# Reshaping a nanobody against a bacterial ABM domain protein

Our target is a bacterial ABM domain-containing protein: MAVCTIFDMPGVSQAQYEAVCRDLNHGKLLTSLSDWPGGGILSHTSGPTPTGWRVIDVWESEEDFRRFGEMLGPLMQKHGFPNIQPQVFPVHNLVNRGVGQTR

We start from this nanobody, numbered sequentially along the chain: DVQLQESGGGLVQAGGSLRLSCAASGSDARFHSSGWWRQAPGKEREFVARIRKDGSTALADSVKGRFTISIDSAENTLALQMNRLKPEDTAVYYCFAFDSGFYWGQGTQVTVSS

The predicted pose of the binder on its target:
């Protein structure tokens, strides 16, 4: 069952976010879904907020998110992120341009 | 808040052993995954070992046969048994844990002298 994860990260900068991305992708930023190690990511959105940085991801399964989380956690610690408790909830409906449309 | 606390680090001669422990406070639930990573000065962070809720383990190739990761069920603590230590094992060792949240400790220094 697909899940959505929301990381709302006060105090986190674009530079910190990009440093983690480079560690995940051999020095390169993440610009294609195939760049995520382990697979299973369906959607990635990130950007600044008034207080920090936000990432919203959709995964094919909670297991895919958990596998990725094992890799992600140590990298966030390395780059000065606070301890993070993302919101995780099941996807009821996902509609994107270029992925099937509902009527 | 979940807090992780490492212990058991120190100075040891090459060929010796150390046992690292990681205790969690502020959570009653077992983590989906927990483990250890390490970082030596001037080097990239390196995965060491992890254990999942179902008991499955993974270890880095550089420590297979020498290190063992386990959960002490009596104390519900994460342990890393490090045998036949080498100077290249010198690093700060960090405990991490993951369920839906991400937690890590402050690290414990392991120094292996030749």

The site is mostly helical, running from target Glu62 to Lys78, with Phe7 and Val88 on strands and Asn83, Gln85 and Pro86 in a loop. All the structures and outcomes here are computed, and none has experimental confirmation. Each round is compared with the parent sequence, meaning the best design so far.

## H32W/S100V/F102D

The predicted effect of H32W/S100V/F102D on binding is strongly unfavorable. In the parent, CDR1 His32 hydrogen-bonds to target Arg66, while CDR3 Ser100 only grazes Pro86. CDR3 Phe102 lies against target Phe7, Gly69, Leu72, Gly73, Met76 and Pro86. The variant has no reliable pose. A charge on that greasy patch is a plausible cause, though three mutations share the blame.

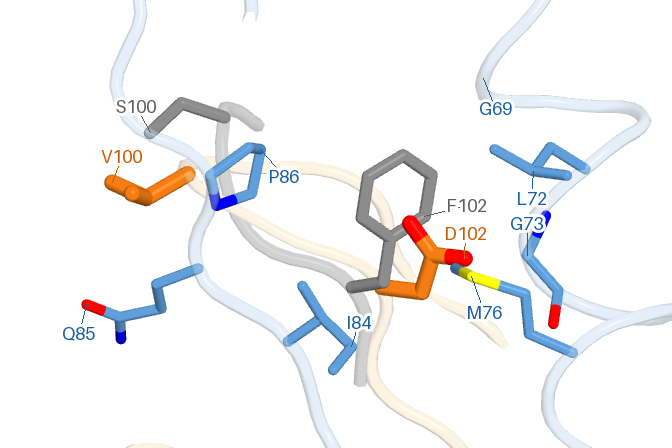
F102D and S100V overlaid on the parent's pose near target Leu72, Met76 and Pro86, with old side chains gray, new ones orange and target residues blue. Here and below, any dashes link polar atoms that lie close in one sampled model; the text goes by what most predictions agree on, which may be fewer bonds.

## Y103R

Y103R behaves in the model as a badly compromised binder. CDR3 Tyr103 rests against target Gln85 and hydrogen-bonds to it; with arginine, no convincing complex forms. A flexible, charged chain may be a poor substitute for the flat ring.

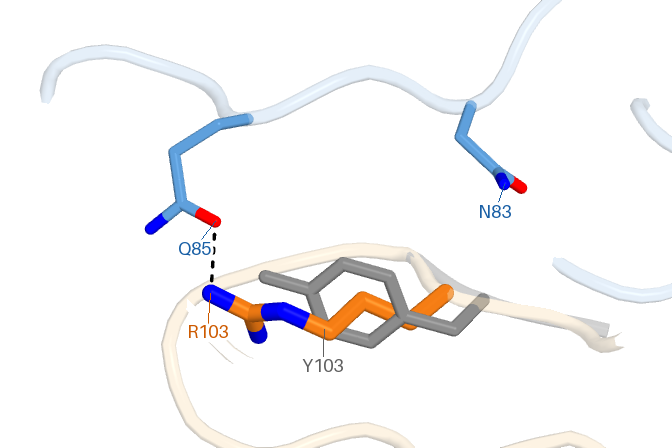
Y103R beside target Asn83 and Gln85.

## G101K

With G101K, predicted binding stays about where it was. CDR3 Gly101 brushes target Ile84, Gln85 and Pro86, and lysine settles against Gln85. Binder Phe102 moves its backbone hydrogen bond from target Ile84 to Gln85, and binder Tyr103 loses its own bond to Gln85, which therefore seems dispensable. We keep the parent.

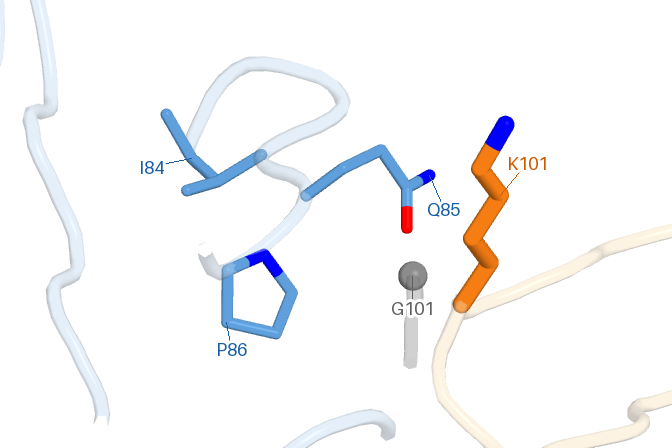
G101K beside target Ile84, Gln85 and Pro86.

## F98I/F102D/Y103L

For F98I/F102D/Y103L, the computed call is much weaker binding. Three CDR3 rings go at once: Phe98 from target Phe65, Arg66 and Gly69, Phe102 from its hydrophobic patch, and Tyr103 from Gln85. The model cannot place the variant reliably, and we cannot separate the losses.

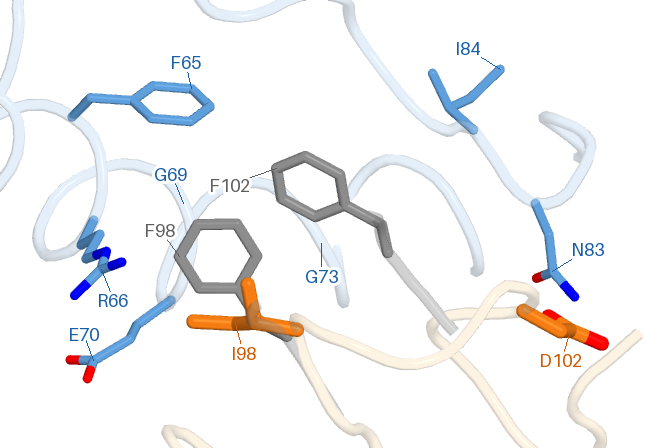
F102D and F98I overlaid on the parent's pose near target Phe65, Arg66, Gly69 and Gly73.

## H32F/S100N/G101Y

The predicted effect of H32F/S100N/G101Y is favorable. In CDR1, Phe32 gives up histidine's hydrogen bond but lies against target Arg66 and Arg67. In CDR3, Asn100 goes beyond serine's glancing contact, hydrogen-bonding to target Glu62 and Arg66 and touching Phe65. Tyr101 covers target Asn83 through Gln85, with a hydrogen bond to Asn83.

Filling out two lightly engaged positions probably helps, although no mutation is tested alone. All three enter the parent sequence. Notice that binder Lys53 now sits near target Arg66.

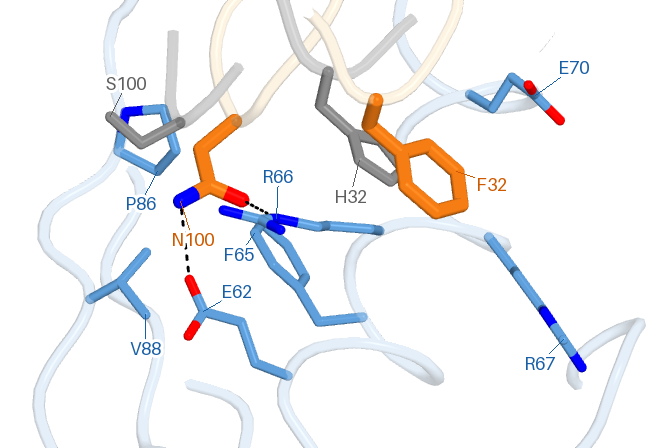
S100N and H32F with target Glu62, Phe65, Arg66 and Arg67.

## K53D

K53D comes out as an improved binder in the prediction. CDR2 Lys53 holds a positive charge near target Arg66, whereas aspartate makes no lasting contact. We can infer relief of repulsion, even as binder Asn100 loses its hydrogen bond to Arg66. We carry Asp53 forward.

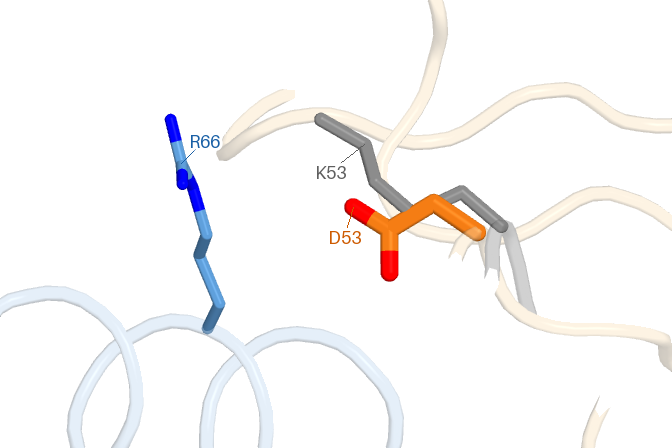
K53D near target Arg66.

## F32I/F98L

With F32I/F98L, expected binding falls sharply. CDR1 Phe32 covers target Arg66 and Arg67, and CDR3 Phe98 now meets Arg66, Gly69 and Glu70. With both replaced, there is no dependable pose. Branched side chains may fit these arginines less well than flat ones, but either mutation could be responsible.

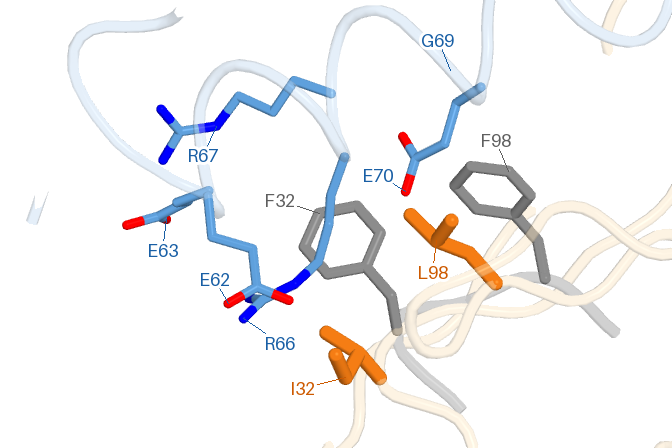
F98L and F32I with target Arg66, Arg67, Gly69 and Glu70.

## R52E/F98Q/F102Y

The computed call on R52E/F98Q/F102Y is greatly weakened binding. CDR2 Arg52 forms a salt bridge with target Glu70, so glutamate would set acid against acid. In CDR3, Phe98 loses its ring, and Phe102, currently against target Glu70, Gly73 and Pro74, gains a hydroxyl. No credible complex emerges, and the charge reversal is our likeliest suspect.

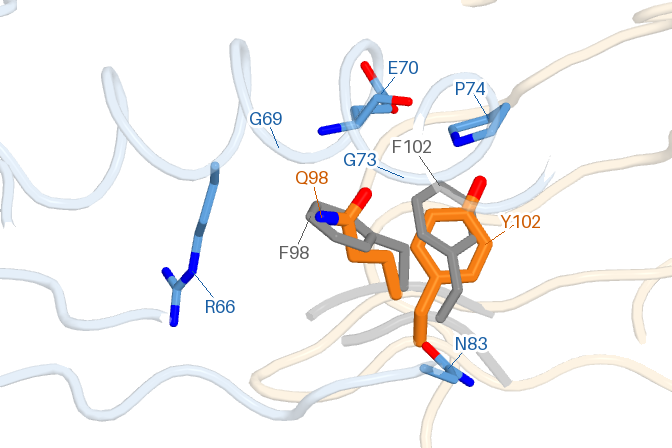
F102Y and F98Q overlaid on the parent's pose near target Arg66, Glu70, Gly73 and Pro74.

## F98R/D99Q/N100S

The modelled effect of F98R/D99Q/N100S is very unfavorable. In CDR3, Asp99 has a salt bridge to target Arg66, and Asn100 a hydrogen bond to Glu62. The variant removes that acid, shortens residue 100 and brings a positive charge to position 98, beside Arg66. Its pose is uncertain, perhaps because the charges now clash.

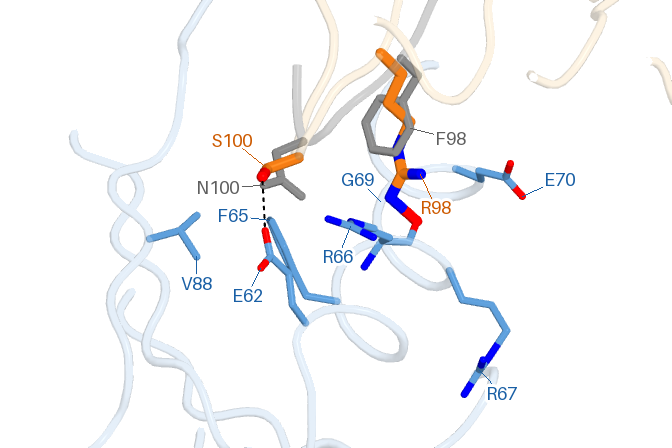
F98R and N100S with target Glu62, Phe65 and Arg66.

## F98N

F98N behaves as a better binder in the model. This CDR3 position trades a ring lying on target Arg66, Gly69 and Glu70 for a hydrogen bond to the backbone of Arg66. Binder Phe32, Ser33 and Arg45 also pick up packing contacts, so a small polar residue may let the surfaces settle together.

Asn98 joins the parent sequence. Evidently the ring is not required, and the earlier losses may reflect the particular replacements or their companion mutations.

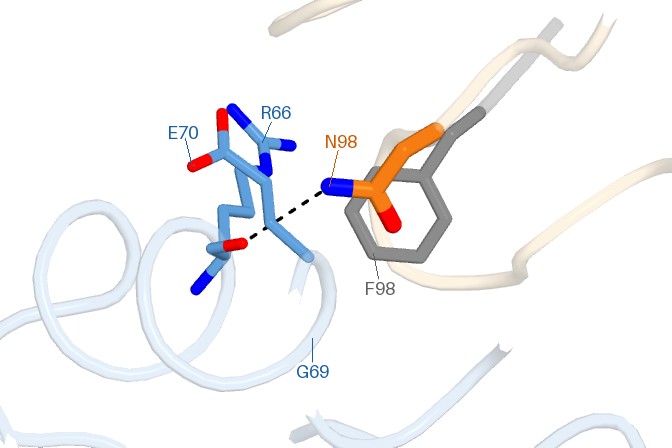
F98N with target Arg66, Gly69 and Glu70.

## N100W

With N100W, predicted binding drops a long way. CDR3 Asn100 hydrogen-bonds to target Glu62 and Arg66 while touching Phe65 and Val88. Tryptophan still touches all four, but both hydrogen bonds disappear. Covering charged residues without offering them partners appears costly.

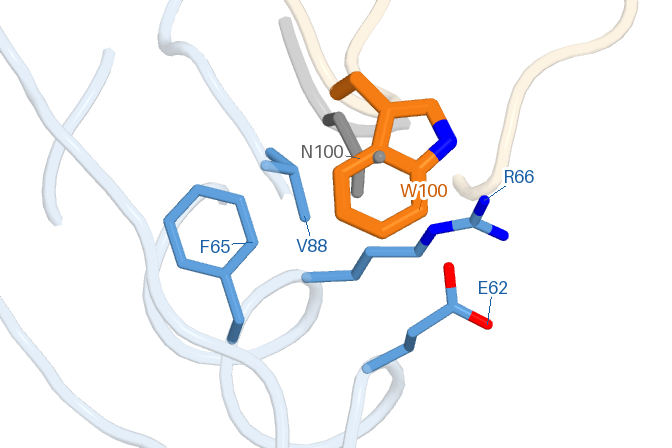
N100W with target Glu62, Phe65, Arg66 and Val88.

## N98I/D99N

For N98I/D99N, the model calls binding far weaker. Both CDR3 residues engage target Arg66, Asn98 through a hydrogen bond to its backbone and Asp99 through a salt bridge. Isoleucine's side chain cannot hydrogen-bond, and asparagine has no charge. Either loss might explain why no trustworthy pose remains.

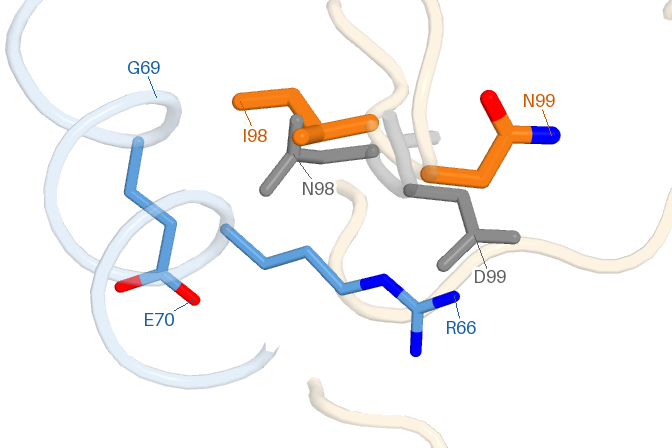
N98I and D99N with target Arg66, Gly69 and Glu70.

## R30P/S34M

The computed effect of R30P/S34M is favorable. Neither CDR1 position touches the target consistently, before or after, so direct contacts do not explain it. Elsewhere, binder Phe96 gains target Gly73 and Pro74, and binder Phe102 reaches Phe7 while leaving Pro74. Proline may stiffen the loop, or methionine may support it. Both mutations stay.

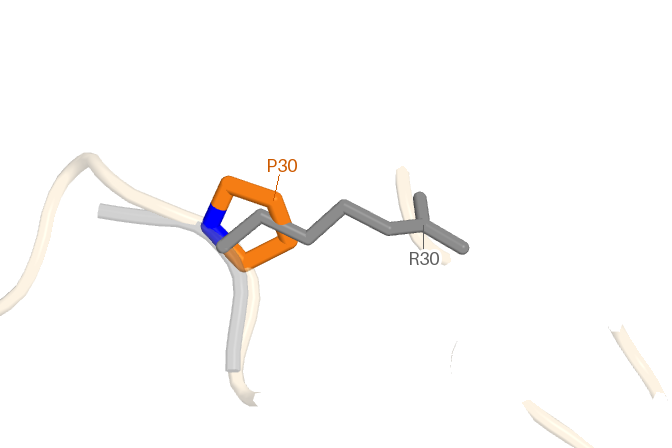
R30P, with no target residue close enough to be drawn.

## R52Q

R52Q is predicted to be a severely compromised binder. CDR2 Arg52 lies along target Arg67 and Glu70 and forms a salt bridge with the latter. Neutral glutamine leaves no reliable pose. This mutation stands alone, so it suggests that the charge or reach of arginine matters here.

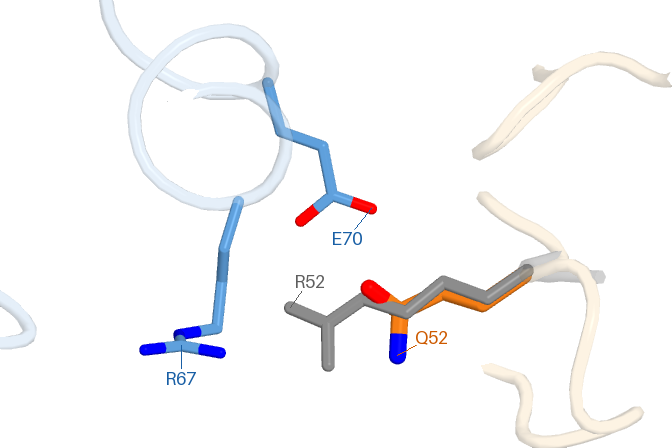
R52Q overlaid on the parent's pose near target Arg67 and Glu70.

## F32Y/D99E/Y101F

With F32Y/D99E/Y101F, modelled binding goes steeply down. CDR1 Tyr32 keeps phenylalanine's contacts and adds target Glu63. In CDR3, Glu99 makes a backbone hydrogen bond to target Arg66, which Asp99 by now only grazes. Phe101 moves from tyrosine's place on target Gln85 and Pro86 toward Phe7, Leu72 and Met76, the patch that binder Phe102 occupies in the parent.

Meanwhile, binder Phe96 loses target Gly73 and Pro74, and binder Asn100 loses its bond to Glu62. These conservative mutations seem to rearrange the loop, at a cost the new contacts do not repay.

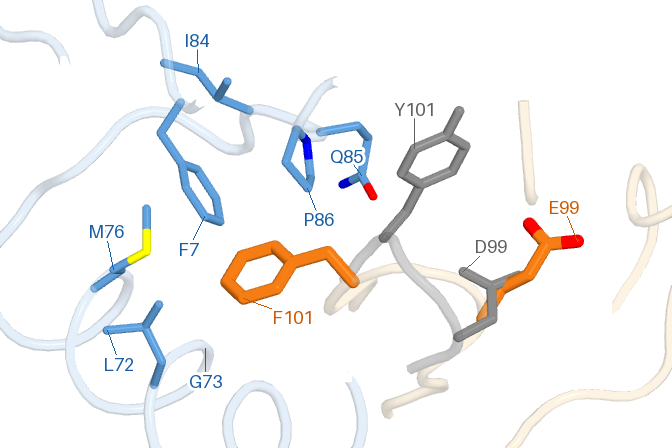
Y101F and D99E with target Phe7, Leu72, Met76, Gln85 and Pro86.

## S33I

The computed call on S33I is much weaker binding. CDR1 Ser33 sits against target Glu70 and hydrogen-bonds to it. With isoleucine, the model finds no convincing arrangement, probably because a hydroxyl is lost and bulk crowds the carboxylate.

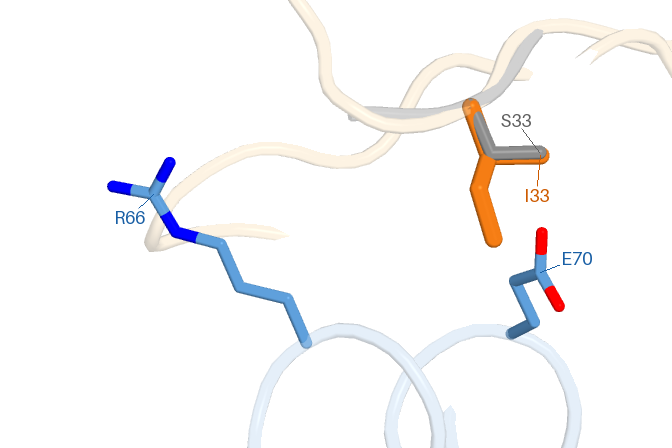
S33I overlaid on the parent's pose near target Arg66 and Glu70.

## What this target wants

Our best design carries R30P/H32F/S34M/K53D/F98N/S100N/G101Y. It has a confidently modelled interface and is predicted to bind far better than the start.

Here is its sequence: DVQLQESGGGLVQAGGSLRLSCAASGSDAPFFSMGWWRQAPGKEREFVARIRDDGSTALADSVKGRFTISIDSAENTLALQMNRLKPEDTAVYYCFANDNYFYWGQGTQVTVSS

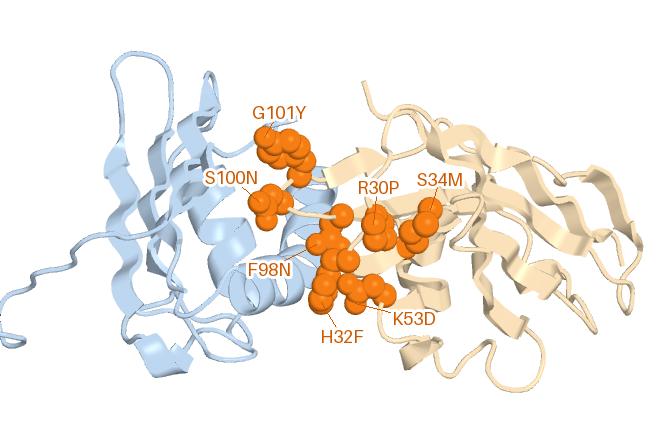
The final complex, with the target pale blue, the binder pale orange and side chains that differ from the start as orange spheres.

The predictions favor surrounding target Glu70 with partners: a small hydroxyl at binder position 33 and arginine at 52, alongside the untested salt bridge from Arg50. Around target Glu62 and Arg66, they favor compact amides at binder positions 98 and 100, and aspartate over lysine at 53.

Aromatic residues supply much of the packing, although their individual worth is less certain. Binder Phe102 covers target Phe7, Leu72 and Met76, Phe32 lies on Arg66 and Arg67, and Tyr101 rests on Gln85 and Pro86. Binder Phe96, Trp37 and Trp104 meet target Pro74, while framework Glu44 and Arg45 engage Lys78 and Gln77.

The predictions argue against extra positive charge near target Arg66, hydrophobic bulk in place of the hydrogen bonds at binder positions 33 and 100, removing Arg52, arginine at 103, and probably an acid at 102. Here they reward matching each polar target group with a suitable partner more than simply adding contact.